Side-chain chemistry of a minibinder for a Protochlamydia SycD/LcrH chaperone

A surface that mixes hydrocarbon with charge makes competing demands on a binder, which must shield nonpolar side chains from water without leaving charged groups buried and unpaired. The largely helical site considered here, on the putative type III secretion chaperone SycD/LcrH from Protochlamydia, poses this problem to a 68-residue minibinder. All structures and binding effects are predictions from modelled interfaces, and none is measured.

The target sequence, which may be one domain of the protein, is: MARKKALSGGQDKQSVLQRERFESIKQQLILYLLEQGIISRESLHLDEENAKKLYERAYQLYSAGKYREAKGLFAILLLLDSTDYNFIYGMATCCLMLKEYGEAARGYIQCGIVDAQNPMPYFYAADCYLHNNDWISACVALRIVIKRAQGKPEYVEITHRTQLTLDALAPSTNKSSKPGVARTS

The starting binder is: MSFFDFSDESYQEFDRKILEAAEKSDDFSDEEVALYPYYYFLYALADFFSEFFGDDGPDLFFRFFRLA

Each variant carries edits to the binder and is compared with the parent sequence, the best design up to that point.

For E32G with Y36D, the model expects binding to fall. Binder Glu32 has no stable partner, but Tyr36 rests against target Ile113. The variant cannot be placed reliably, so any explanation is tentative: aspartate is a poor match for isoleucine, and glycine may loosen the binder's second helix.

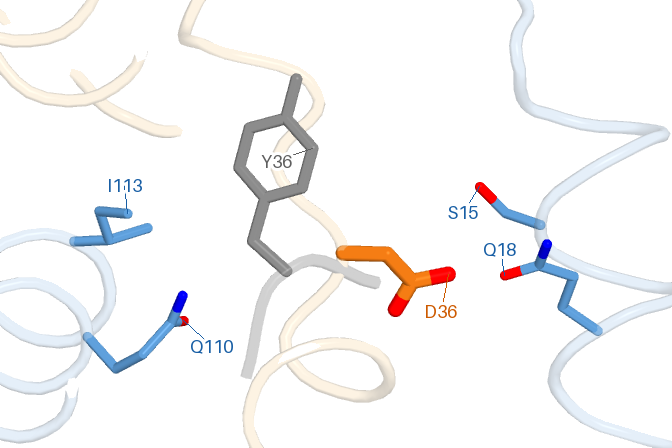
Y36D is shown with target Gln110 and Ile113, with the old side chain gray, the new one orange and target residues blue. In every panel, a dashed line is a polar contact in that particular model; the text follows the consensus of the predictions, so the two can differ.

The pair A22M and L45P is predicted to impair binding. In the parent sequence, Ala22 only grazes target Tyr122, Ile144 and Lys147, as Leu45 does target Leu29 and Leu79. No dependable complex emerges for the variant. Proline may disrupt the second helix and methionine may crowd the interface, but their effects cannot be separated.

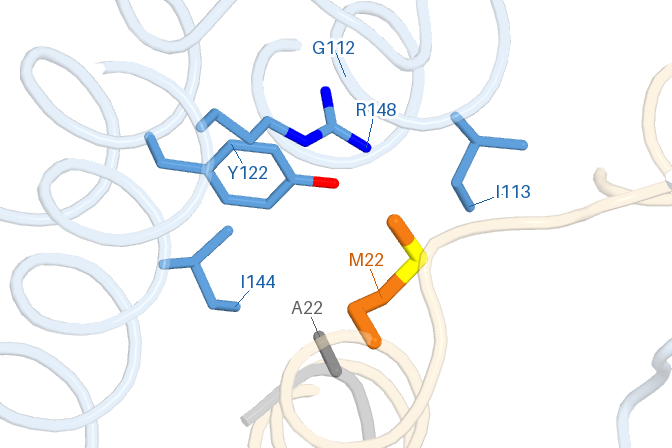
A22M is shown with target Ile113, Tyr122, Ile144 and Arg148.

In silico, the D15R, D26W and F28V variant's affinity declines relative to the parent sequence. The edits remove the acids that pair with target Arg106 and Arg148, along with the ring that covers target Ile113. The new binding geometry is uncertain, although repulsion between binder Arg15 and target Arg106 is a plausible contributor.

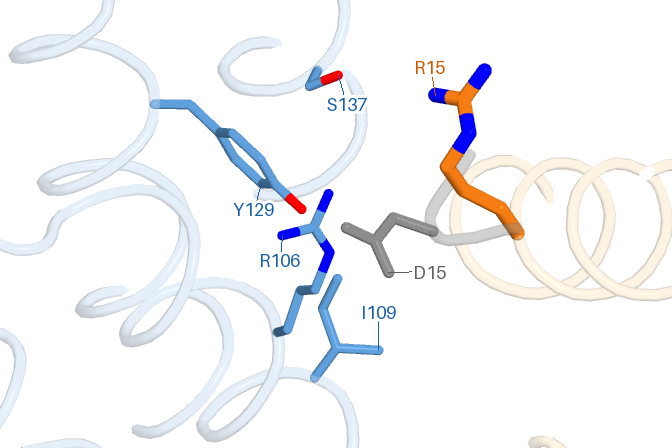
D15R, laid onto the earlier design's pose, is shown with target Arg106, Ile109, Tyr129 and Ser137.

For F4R with V33I, binding is expected to hold. Binder position 4 makes no lasting contact in either form, and Ile33 only brushes target Val114, against which Val33 packed. The binder shifts, bringing Glu51 to target Arg68 and Phe52 to target Tyr32. Gains and losses may cancel, and the parent sequence is retained.

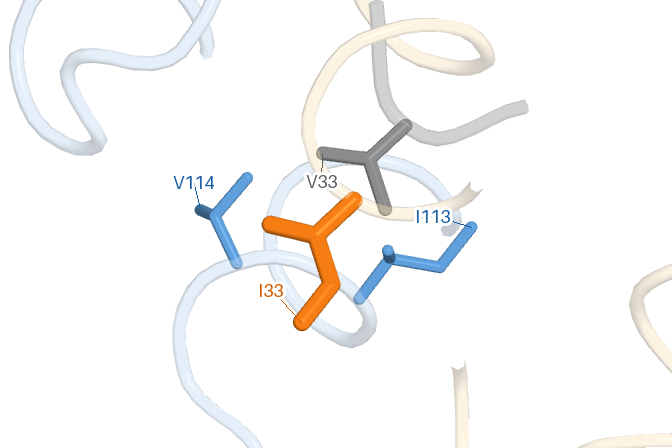
V33I is shown with target Ile113 and Val114.

Combining D8E and L60R is predicted to improve binding, and both edits are carried forward. Binder Glu8, a methylene longer than the unengaged aspartate, reaches target Arg106 in a salt bridge, while position 60 remains without a steady partner. The binder also moves, pairing Asp47 with target Lys71 and Glu51 with target Arg68, although Arg16 loses its hydrogen bond to target Ser137. Better charge pairing may explain the gain.

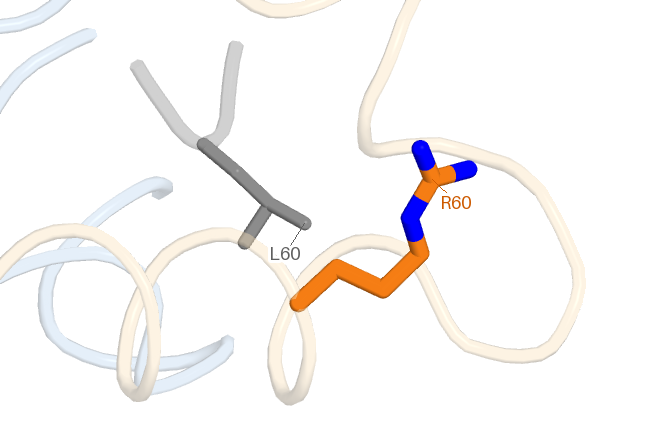
L60R is shown with the old binder laid onto the new pose and no target residue near enough to draw.

With P37G and Y38F, computed affinity improves, and the variant becomes the parent sequence. Binder Pro37 lay against target Thr83, Ile113 and Val114, whereas glycine merely skims target Gln110. Without its hydroxyl, the ring at position 38 keeps target Phe22 and exchanges target Lys26 for the nonpolar Ile25. Binder Glu51 gains a salt bridge to target Lys71 as Asp26 loses one to target Arg148. Relief of proline strain in the helix or the more hydrophobic ring could be responsible.

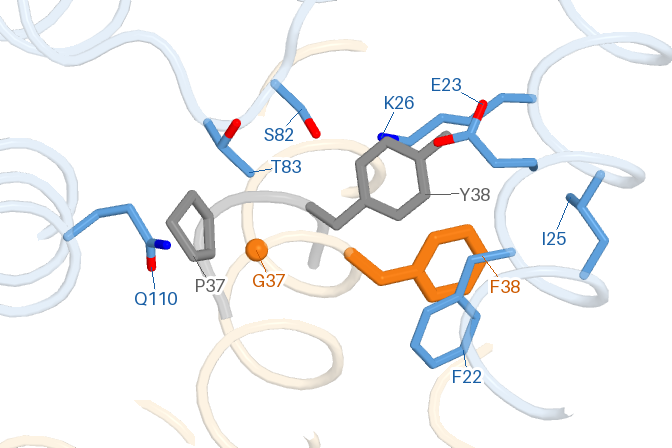
Y38F and P37G are shown with target Phe22, Ile25, Lys26, Thr83 and Gln110.

For E23R with F38L, the model expects weaker binding. Binder Glu23, in the first helix, lies across target Val140 and Ile144, pairs with Arg143 and makes a backbone hydrogen bond with Lys147. Arginine keeps only the Val140 contact, plausibly because its charge is repelled by that basic patch. Binder Leu38 also trades target Ile25 for target Glu23, a less suitable neighbour.

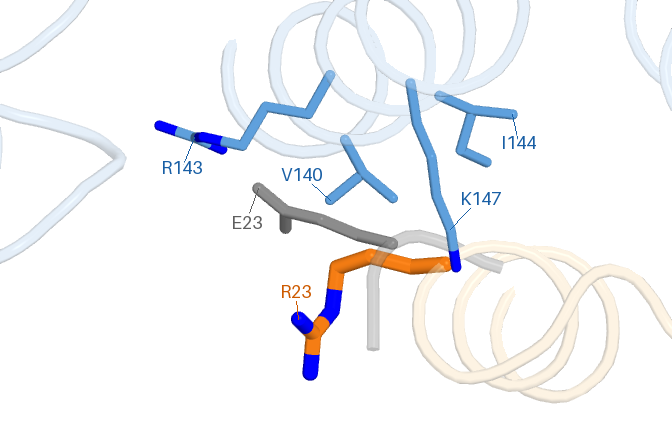
E23R is shown with target Val140, Arg143, Ile144 and Lys147.

Together, L19A and L45Q are expected to impair binding severely. Binder Leu19 fills a pocket formed by target Ile109, Tyr122, Tyr129, Ser137, Val140 and Ala141, whereas alanine scarcely reaches Val140. Binder Gln45 keeps target Leu29, adds Leu79 and hydrogen bonds to the backbone of Ala75, but the pose changes and binder Glu8 loses its salt bridge. An emptied pocket and an amide among leucines are both likely costs.

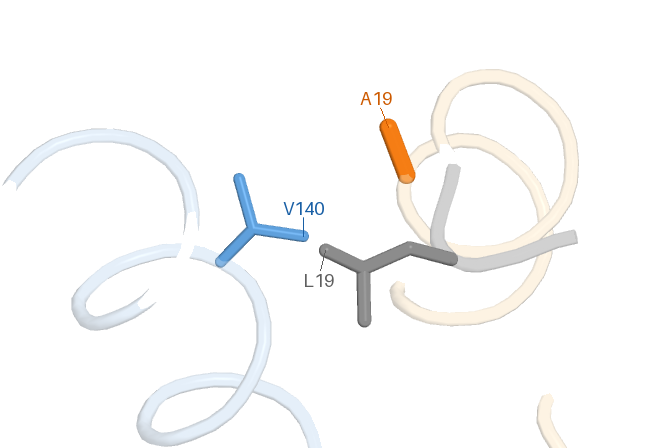
L19A is shown with target Val140, with the old binder laid onto the new pose.

In silico, the Y39E and F65Y variant loses affinity. Binder position 39 has no consistent contact before or after. Phe65, in the third helix, leans on target Leu73 and Ile76, and tyrosine gives up both, perhaps because its hydroxyl prefers water. The salt bridge from binder Glu8 to target Arg106 also disappears.

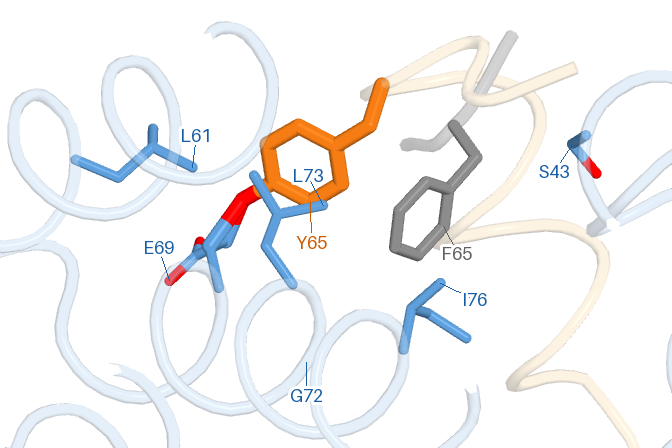
F65Y is shown with target Gly72, Leu73 and Ile76.

For F28H, F49V and E51D, the model expects little change, and the edits are not kept. Binder His28 largely withdraws from target Ile113, Val49 meets target Ile38 in place of Leu33, and Asp51 preserves the salt bridges to target Arg68 and Lys71. New packing of binder Phe61 and Phe64 against target Leu29 and Tyr32 may offset the smaller side chains.

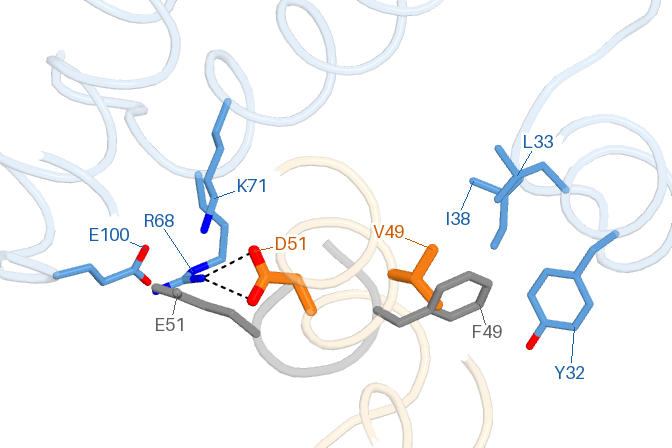
E51D and F49V are shown with target Leu33, Ile38, Arg68 and Lys71.

A44V with F52K is predicted to strengthen binding, and both join the parent sequence. Binder Ala44 reached only target Met91, while valine extends to Ala75 and Leu78, apparently filling a hydrophobic hollow more fully. Binder Lys52 lies against target Ile38, where phenylalanine had no settled contact. Binder Phe64 also gains target Leu29 and Tyr32, so the benefit may be distributed.

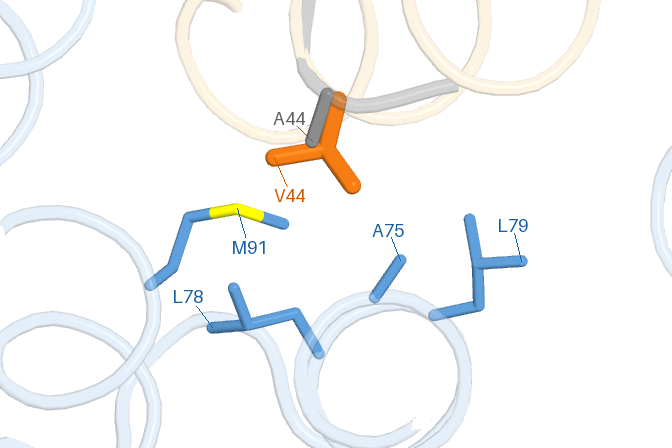
A44V is shown with target Ala75, Leu78, Leu79 and Met91.

The modelled affinity of the D15E and D27Q variant falls below that of the parent sequence. Binder Glu15 keeps the salt bridge to target Arg106 but packs against Ile109 instead and hydrogen bonds to Tyr129. Binder loop position 27 stays unengaged. The local contacts do not explain the decline, although elsewhere binder Leu19 loses target Ala141 and Val44 loses target Met91.

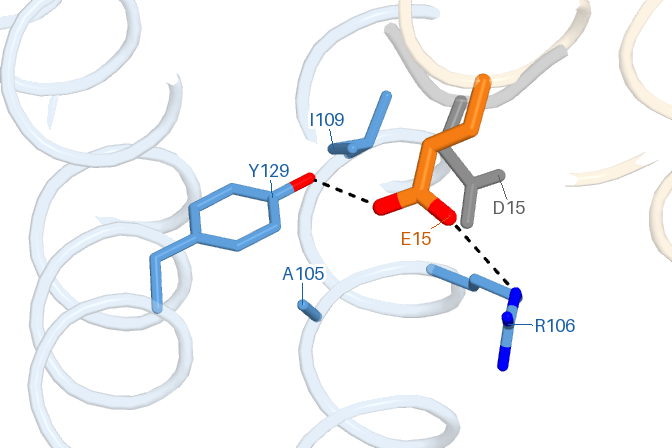
D15E is shown with target Arg106, Ile109 and Tyr129.

For Y11Q with D15W, predicted binding holds, and the parent sequence stands. Binder Gln11 replaces aromatic packing against target Arg106 with a hydrogen bond. Binder Trp15 forfeits the salt bridge but covers target Arg106 and Ile109, suggesting that packing and hydrogen bonding together can substitute for a charge pair here.

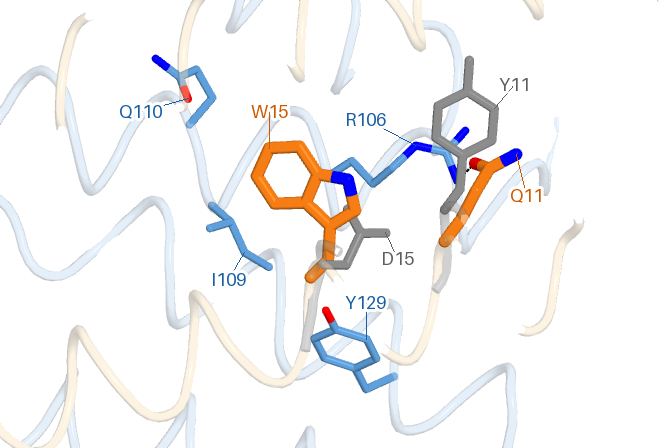
D15W and Y11Q are shown with target Arg106, Ile109, Gln110 and Tyr129.

E23R combined with Y40F is expected to weaken binding greatly. Binder Arg23 again loses target Arg143 and Ile144. Binder Phe40 retains the tyrosine's neighbours, target Leu78, Ile88, Arg106, Gly107 and Gln110, but the binder shifts and its Ile18 and Phe48 leave target Ile113 and Ile38. Charge reversal is the more visible suspect, though the missing hydroxyl may also matter.

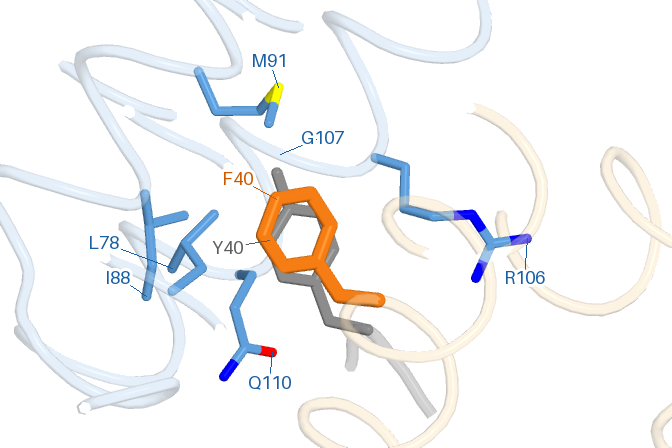
Y40F is shown with target Leu78, Ile88, Arg106, Gly107 and Gln110.

In silico, the Y11S, F48L and A68L variant's affinity improves over the parent sequence, and all three edits are adopted. Binder Ser11 retains only a glancing contact with target Arg106. Leu48 keeps target Ile38 and adds Lys71, while the binder's terminal Leu68 settles against target Ile25, where alanine just grazed Gln28. Binder Arg16 regains target Ile136 and Ser137, and Phe38 leaves target Phe22 and Ile25. The added contacts plausibly outweigh the lost aromatic packing.

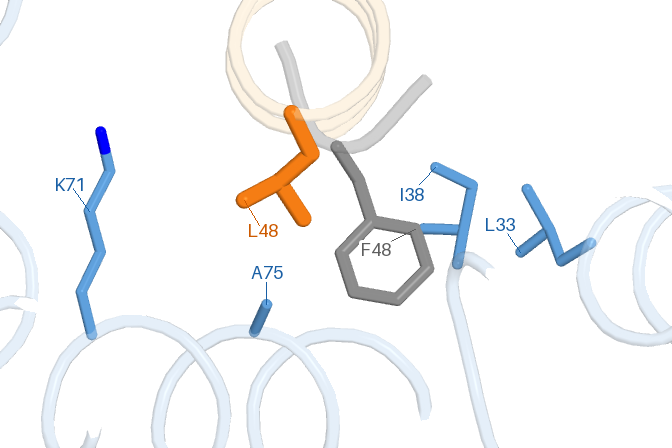
F48L is shown with target Leu33, Ile38, Lys71 and Ala75.

For E23D with L45D, the model expects binding to fall sharply, and neither edit is kept. No trustworthy pose is available to interpret. Binder Asp23 conserves the charge but may be too short to span target Val140 and Ile144 and reach Arg143, while Asp45 puts a carboxylate where leucine met target Leu33.

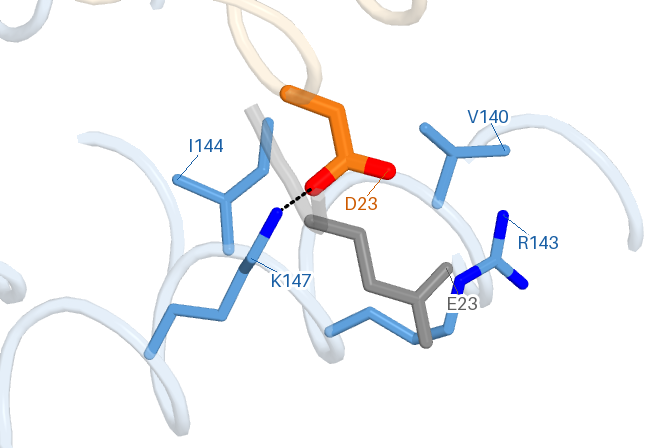
E23D is shown with target Val140, Arg143, Ile144 and Lys147.

The best design carries D8E, Y11S, P37G, Y38F, A44V, F48L, F52K, L60R and A68L. Its interface is modelled with confidence, and it is predicted to bind far better than the starting binder.

Its sequence is: MSFFDFSEESSQEFDRKILEAAEKSDDFSDEEVALYGFYYFLYVLADLFSEKFGDDGPDRFFRFFRLL

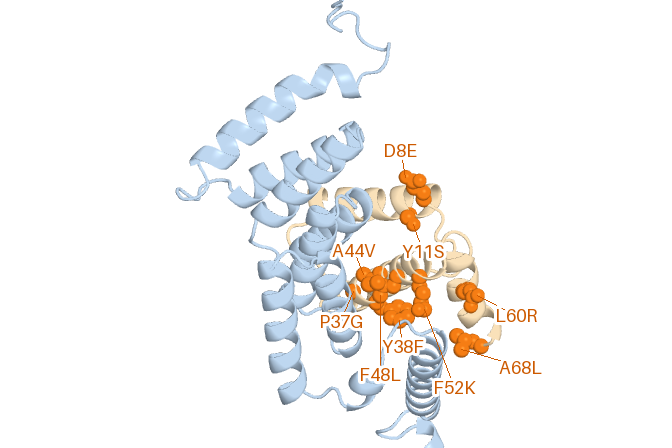
The final complex is shown with the target pale blue, the binder pale orange and side chains that differ from the start as orange spheres.

The predictions favor hydrophobic packing bordered by acids that meet the target's basic residues. On the binder's first helix, this means leucine at 19 for the pocket by target Tyr122 and Tyr129, and glutamate at 23 for target Arg143. Binder Arg16 pairs with target Asp134, and Asp15 with target Arg106, although tryptophan at 15 is tolerated alongside Gln11. On the second helix, the favored residues are Tyr40, Phe41 and Val44 around target Leu78, nonpolar Leu45, Leu48 and Phe49 toward target Leu33 and Ile38, and acids at 47 and 51 for target Lys71 and Arg68. Binder Phe64 and Leu68 extend the packing to target Tyr32, Leu29 and Ile25.

The predictions disfavor variants that truncate binder Leu19, shorten or reverse the charge of Glu23, or put proline or a polar group at 45. Even conservative edits such as D15E, Y40F and F65Y occur in variants predicted to bind less well. Because every edit was made in company, these preferences remain inferences from combinations.